Interviewer: The target is Group-specific protein from Bacillus, with this sequence: MFDPTAYENMKVVIEGAFYDRDLEGEIAVTGRQDIMNLADLSRKFSIEMELKEHMQIRTLKGGMTIEASLENLGSELLQPILNESQAGCSVRIFISFPYQLKQQEIGGLMALLSDIWGEERLIEITSSKVTESRSEAHEFLTNASISFGRLVAEDQLDDLLDMIDYLIRSLEKIHSFLAVSL

The binder starts as: MSIEEIFGLFFGLLGPKLGIIIIEYVDDEEEREEMAEKLVTKLQKWFDFWVESQRRSDEYWERYYRR

In silico complex, binder last:
Amino acid sequence: MFDPTAYENMKVVIEGAFYDRDLEGEIAVTGRQDIMNLADLSRKFSIEMELKEHMQIRTLKGGMTIEASLENLGSELLQPILNESQAGCSVRIFISFPYQLKQQEIGGLMALLSDIWGEERLIEITSSKVTESRSEAHEFLTNASISFGRLVAEDQLDDLLDMIDYLIRSLEKIHSFLAVSL
Amino acid sequence: MSIEEIFGLFFGLLGPKLGIIIIEYVDDEEEREEMAEKLVTKLQKWFDFWVESQRRSDEYWERYYRR
Repeated sequence: MFDPTAYENMKVVIEGAFYDRDLEGEIAVTGRQDIMNLADLSRKFSIEMELKEHMQIRTLKGGMTIEASLENLGSELLQPILNESQAGCSVRIFISFPYQLKQQEIGGLMALLSDIWGEERLIEITSSKVTESRSEAHEFLTNASISFGRLVAEDQLDDLLDMIDYLIRSLEKIHSFLAVSL
Repeated sequence: MSIEEIFGLFFGLLGPKLGIIIIEYVDDEEEREEMAEKLVTKLQKWFDFWVESQRRSDEYWERYYRR
């Protein structure tokens, strides 16, 4: 018997692929989370990395998050009595770096990511400045999120592996983008 | 508390919640019992898979700490 849920299978595949790339020297895994929310009975897994070649330069991070809601888990576990279209996980690519971008630079980043991931993907960018009451120093943060507008099922595991390659390419191009813009 | 016991807490909440859904959607008592047995079997296999998955993950971390 294999595994009972898309979430757990996808987590294993994603985590293994990130660690394999780390062992090969291409990336360095910098964090992971596996969360069980007992209040709403949902699961969330995130794994974060940096490109090893550019590690410590610009502090650019990227990773992948998968989530399974109670509805997603129930639709999978209780087939056929629930809507099968709700079986699977939501998947999100995230990218972050500690620099604030101006409006024109956000547009440039949006175009760069759209060229890599396709115009049909939902790409969200936030750029913020944190001012602390006890310091004249400011902290800056830009986050980009790419989502796919649909759940990913167990039969699409190869798509998850392809997303890792696209993520790595995204980080390489963003590194070059930041070098010109800052 | 062990990680296995923590995952068991999640199952302890998830199982009854899904059991209520079986009762709400299925009227036939024999069919309810069949679905409940399938659910328990799936949850047990999920737990077994998760335990092995955590063991492999721990092995990866041990190698990385030694680099």

Designer: Every structure and binding change here is a computer prediction, not a laboratory measurement.

Interviewer: After F10L/K45L, does the binder hold the target more or less avidly?

Designer: Far less, the prediction suggests. Binder F10 nestles among the target's M36, L38, L41 and R43, while K45 only grazes target P4. Leucine may underfill the ring's place, but the variant has no reliable placement to inspect.

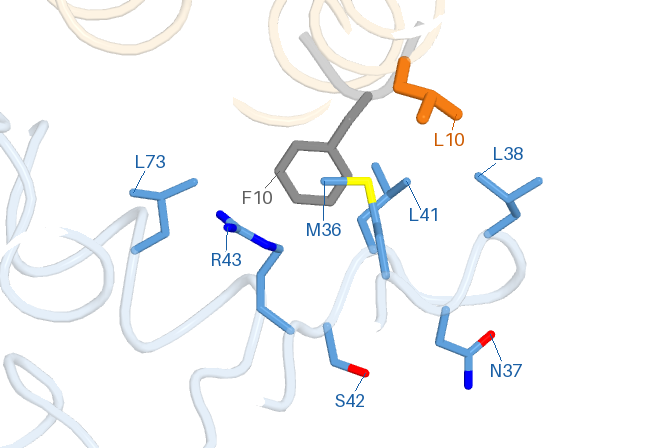
F10L near target M36, L38, L41 and R43, with the old side chain gray, the new orange and target residues blue. Only one of the repeated predictions is pictured each time, with dashes for its possible hydrogen bonds; the text goes by what most predictions agree on, which may be fewer bonds.

Interviewer: Would K45L/F49Y outcompete the parent sequence?

Designer: No, it is predicted to lose badly, and its position becomes uncertain. F49 lies against target D3, E8 and V12, where an added hydroxyl might not fit. K45L features in both losses, though, so it could be responsible.

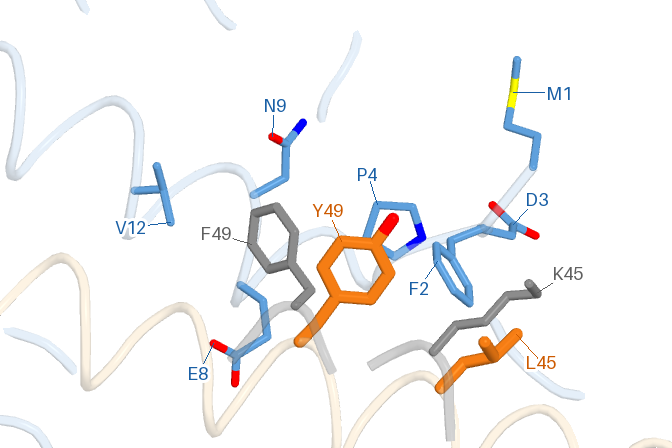
K45L/F49Y near target D3, P4, E8 and V12.

Interviewer: Describe the affinity change with F7Y/K45W.

Designer: Predicted affinity falls steeply, with no dependable pose. F7 touches the target's greasy M36, which may disfavor a hydroxyl. Replacing K45 also removes a positive charge near target D3.

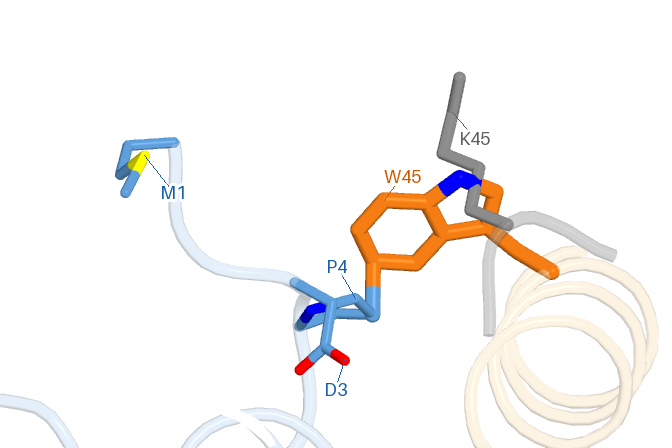
K45W near target D3 and P4.

Interviewer: Is binding tighter or looser after F10I/Y25W?

Designer: Much looser in the model, which cannot settle on an arrangement. Isoleucine may fill F10's site poorly, or tryptophan may be too bulky where Y25 meets target I81 and L82.

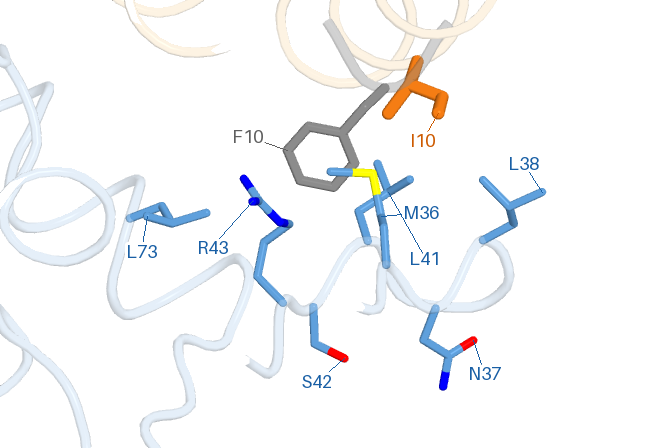
F10I near target M36, L38, L41 and R43.

Interviewer: Would F7I/S53N beat the parent for the target?

Designer: Yes, it is expected to, and becomes the parent. S53 hardly reaches the target, whereas the larger N53 rests on its V12. I7 gives up target M36, but binder I6 and W50 take up that contact, and W46 gains target L77. The benefit may come from this wider repacking.

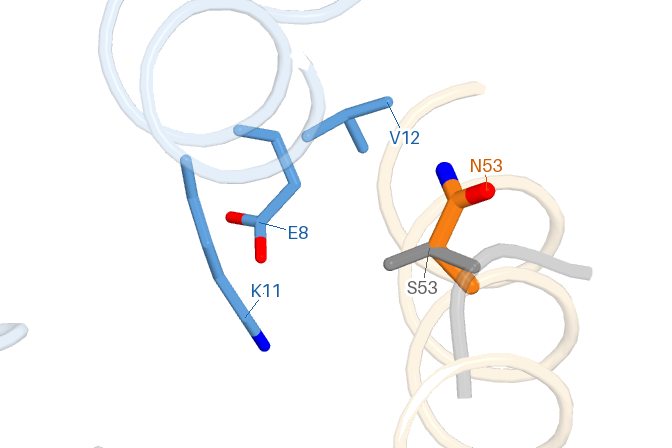
S53N near target E8, K11 and V12.

Interviewer: What happens to affinity with V26L/K42L?

Designer: Predicted affinity plunges, and the placement becomes unreliable. V26, in the binder's loop, touches target I81. K42 lies along target L77 and hydrogen-bonds to its backbone, a bond leucine's side chain cannot make. That is one plausible cost.

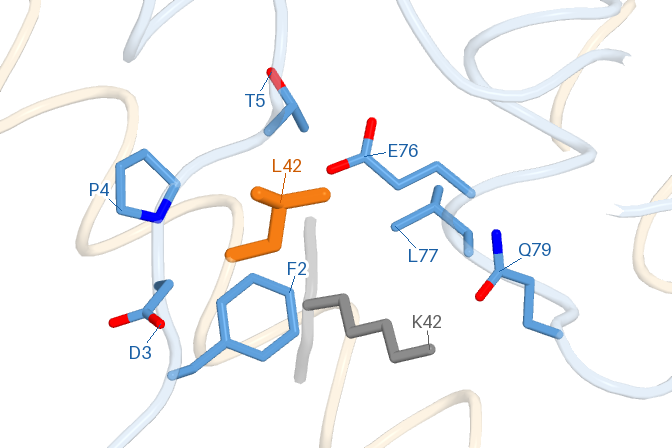
K42L near target E76, L77 and Q79.

Interviewer: Does F10L/L18P bind more or less avidly?

Designer: Far less, by prediction, with no trustworthy pose. F10 again loses its ring. L18 sits against target L77 and L78, and proline there probably distorts the binder's first helix. Either swap could suffice.

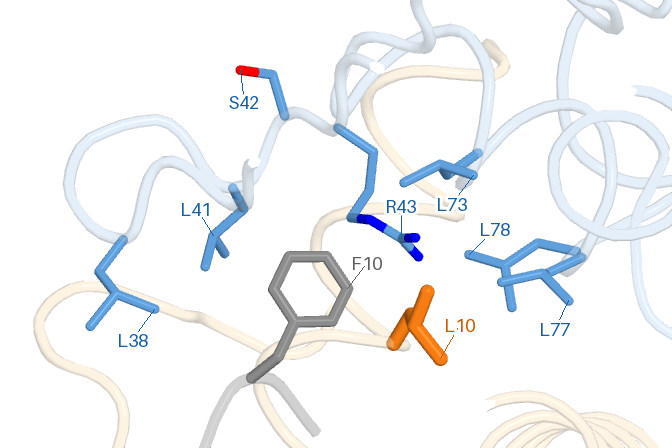
F10L, overlaid on the earlier design's pose, near target L38, L41 and R43.

Interviewer: Would K17Y/Y65H outcompete the parent?

Designer: Yes, the model favors it, so both swaps carry forward. Position 17 moves from target L41 to L70, a suitable hydrophobic partner for a ring. Y65 only brushes target V29 and T30, but H65 hydrogen-bonds to V29's backbone. Binder Y60 also gains target L23 and a bond to Y19's backbone, though Y64 leaves Y19.

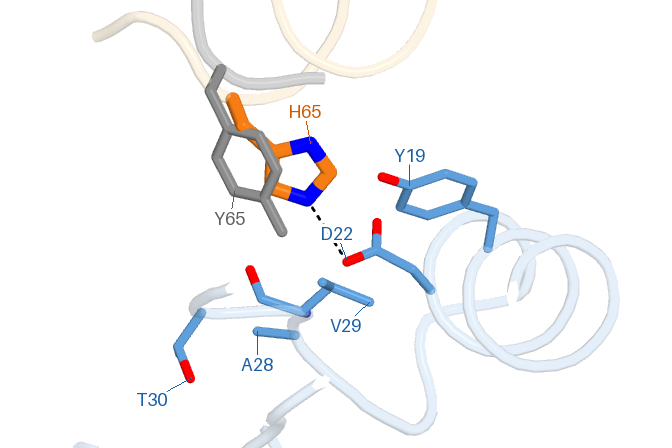
Y65H near target V29 and T30.

Interviewer: Describe the effect of Q54R/E62N on affinity.

Designer: Predicted affinity falls. Q54 hydrogen-bonds to target K11, while R54 finds no lasting partner, and binder F49 loses target N9. Position 62 stays out of contact. The lost bond may matter, but the swaps aren't separated.

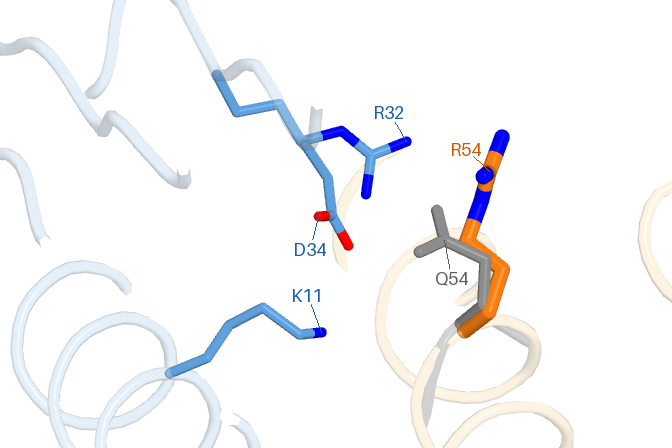
Q54R near target K11, R32 and D34.

Interviewer: After K45I/W50M, is the grip stronger or weaker?

Designer: Weaker, as modelled. In this parent K45 forms a salt bridge with target D3, which I45 trades for contact with target F2. M50 keeps target E8 and R43 but loses M36, which the broader tryptophan reaches. Both losses could contribute.

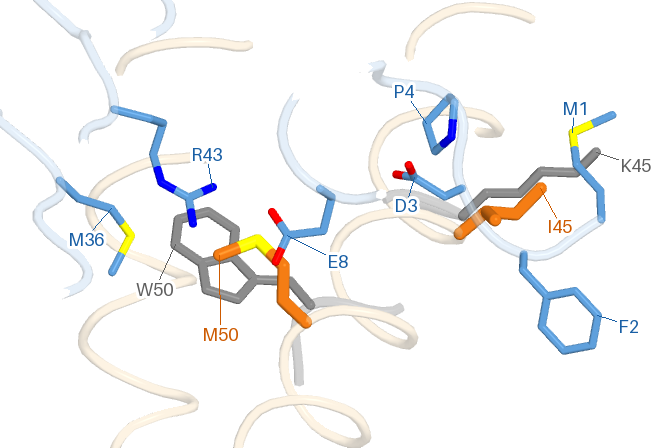
K45I/W50M near target F2, D3, E8, M36 and R43.

Interviewer: Would L18K/K42R/Y64R win against the parent?

Designer: No, it is expected to lose heavily, and no convincing complex emerges. L18K puts charge against target L77 and L78, and Y64R does so beside target L23, probably at a cost. Arginine might also miss K42's backbone bond.

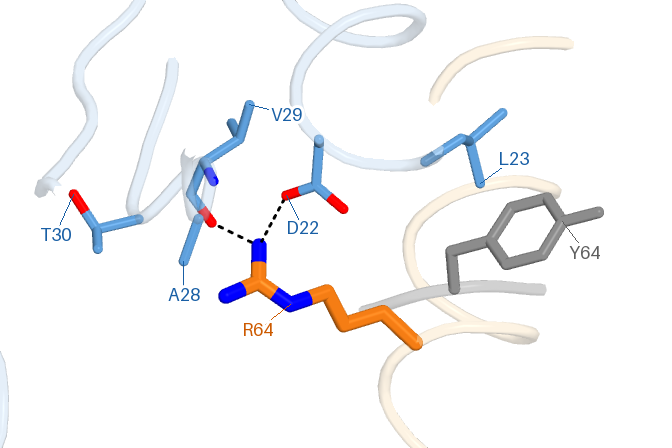
Y64R near target D22 and L23.

Interviewer: How does affinity respond to W46L/Q54R?

Designer: Predicted affinity holds about steady, and the parent stays. L46 loses tryptophan's hydrogen bond to target E8 and its contact with L73, but reaches target F2. R54 exchanges the bond to target K11 for a salt bridge with D34, although close to the target's like-charged R32. Gains and losses may cancel.

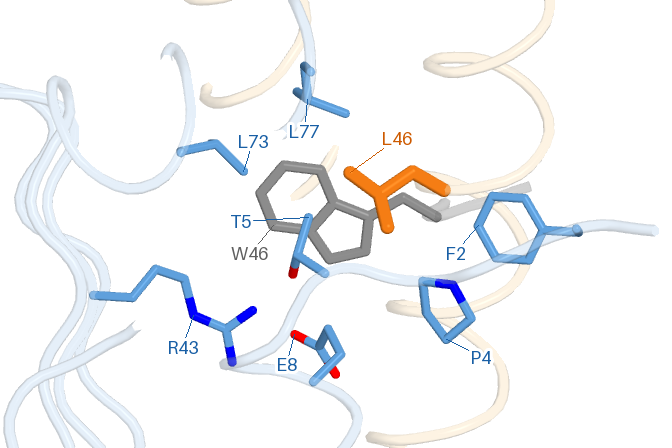
W46L near target F2, P4, T5, E8, L73 and L77.

Interviewer: After G8K/K38D/R56W, is binding more or less avid?

Designer: More avid, the prediction indicates, and this becomes the parent. R56 has no stable contact, but W56 spreads over target E15, G16 and Y19, where glycine's missing side chain leaves room for a ring. Binder S57 and W61 gain hydrogen bonds to target Y19, and Y60 to target D22. K8 stays clear and D38 just skims target L77, so W56 is the likeliest contributor, though never tried alone.

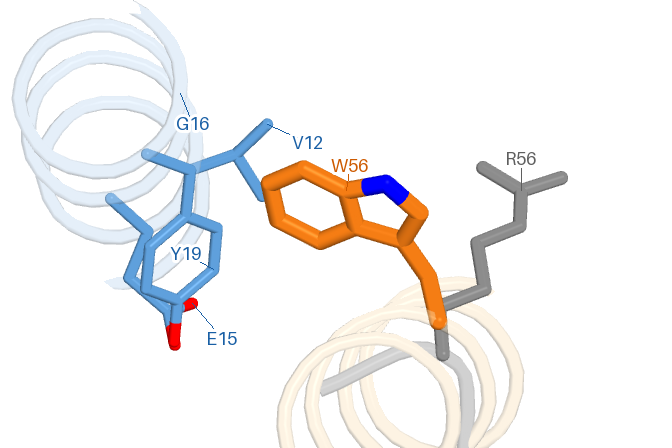
R56W near target E15, G16 and Y19.

Interviewer: Would V40K/Q54R outcompete that parent?

Designer: No, it is predicted to trail far behind. Position 40 has no steady contact either way, and R54 loses even the faint touch Q54 now has with target K11, R32 and D34. Binder W50 leaves target M36 and R43. Lysine may upset the binder's own packing, but the direct contacts explain little.

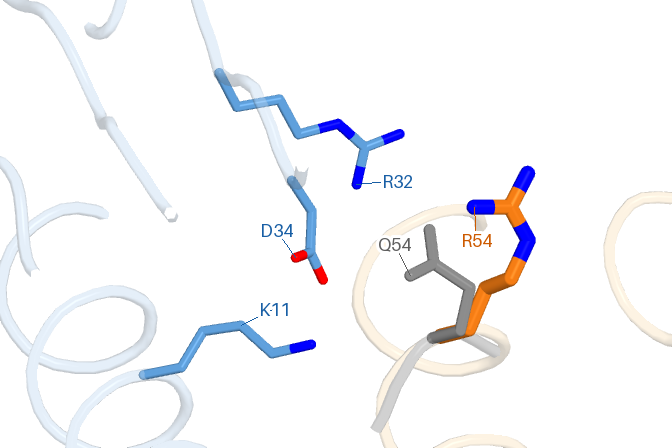
Q54R near target K11, R32 and D34.

Interviewer: Describe the affinity change from Y25K/W46L/E62N.

Designer: Predicted affinity drops sharply. K25 keeps target I81 but loses L82. L46 retains only target T5 and L77, and N62 stays unengaged. Since W46L is tolerated earlier alongside Q54R, losing Y25's ring, or the combination, may be the trouble.

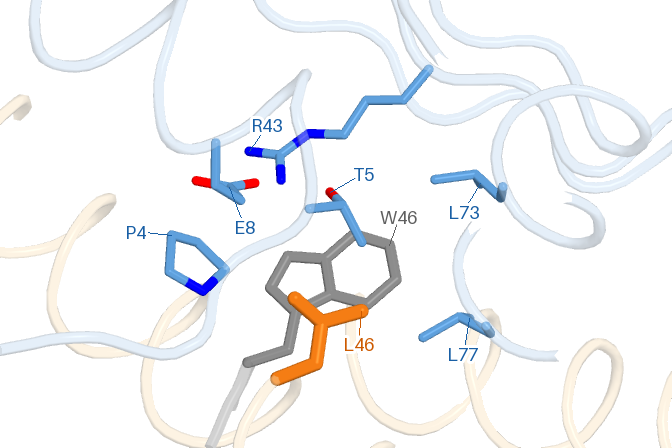
W46L near target P4, T5, E8, L73 and L77.

Interviewer: Does I6A/Q54R bind more or less avidly?

Designer: Much less, according to the model. I6 lies against target M36, which the short alanine scarcely reaches, although binder I7 moves in. R54 has no stable partner, and W50 again leaves target M36 and R43. Poorer coverage of that patch may explain it.

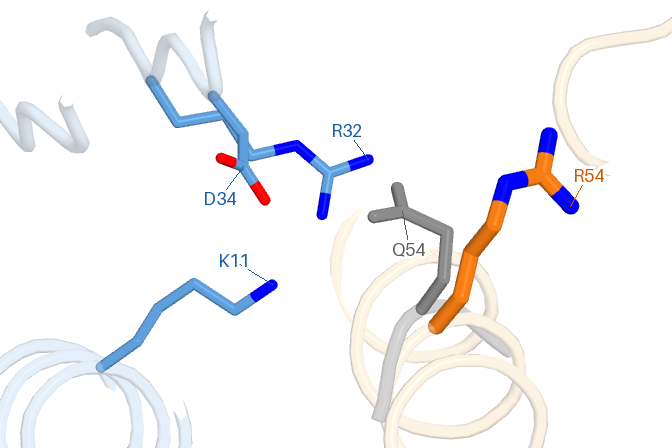
Q54R near target K11, R32 and D34.

Interviewer: Which design comes out best overall?

Designer: The one carrying F7I/G8K/K17Y/K38D/S53N/R56W/Y65H, predicted to bind far better than the start, with a confidently modelled interface: MSIEEIIKLFFGLLGPYLGIIIIEYVDDEEEREEMAEDLVTKLQKWFDFWVENQRWSDEYWERYHRR

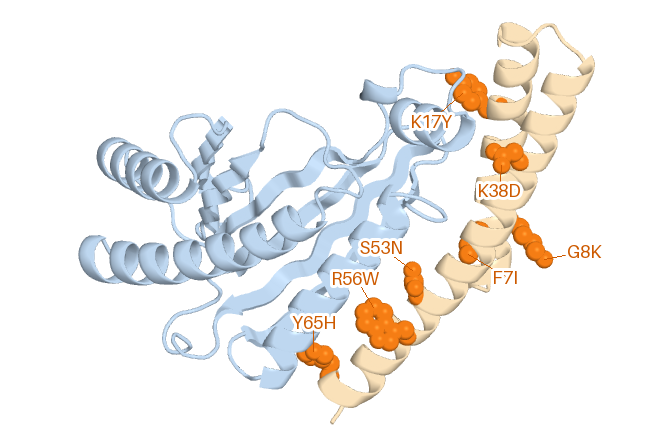
The final complex, with the target pale blue, the binder pale orange and changed side chains as orange spheres.

Interviewer: What does this target want from a binder?

Designer: The predictions favor broad hydrophobic coverage with well-placed polar bonds. Binder I6, F10, L13 and W50 cover the patch formed by target M36, L38, L41 and R43. Binder L18, I21, Y25, M35 and L39 meet the greasy stretch from target L77 to L82, with Y17 on L70.

Along the second helix, they favor lysine at 42 for the target's L77 backbone, lysine at 45 near its D3, and aromatics at 46 and 49 around its P4 and E8, although leucine at 46 passes in one pairing. Binder N53 meets target V12. Large rings at 56, 60, 61 and 64 cover the target's Y19, L23 and R32 region, with hydrogen bonds from S57, Y60 and W61, and H65 beside target V29.

They disfavor shrinking I6, F10 or W50, making K42 or K45 hydrophobic, putting charge against the target's leucines, and placing proline within a helix. Arginine at 54 never appears in an improved design. Because swaps always come in groups, these preferences remain inferences.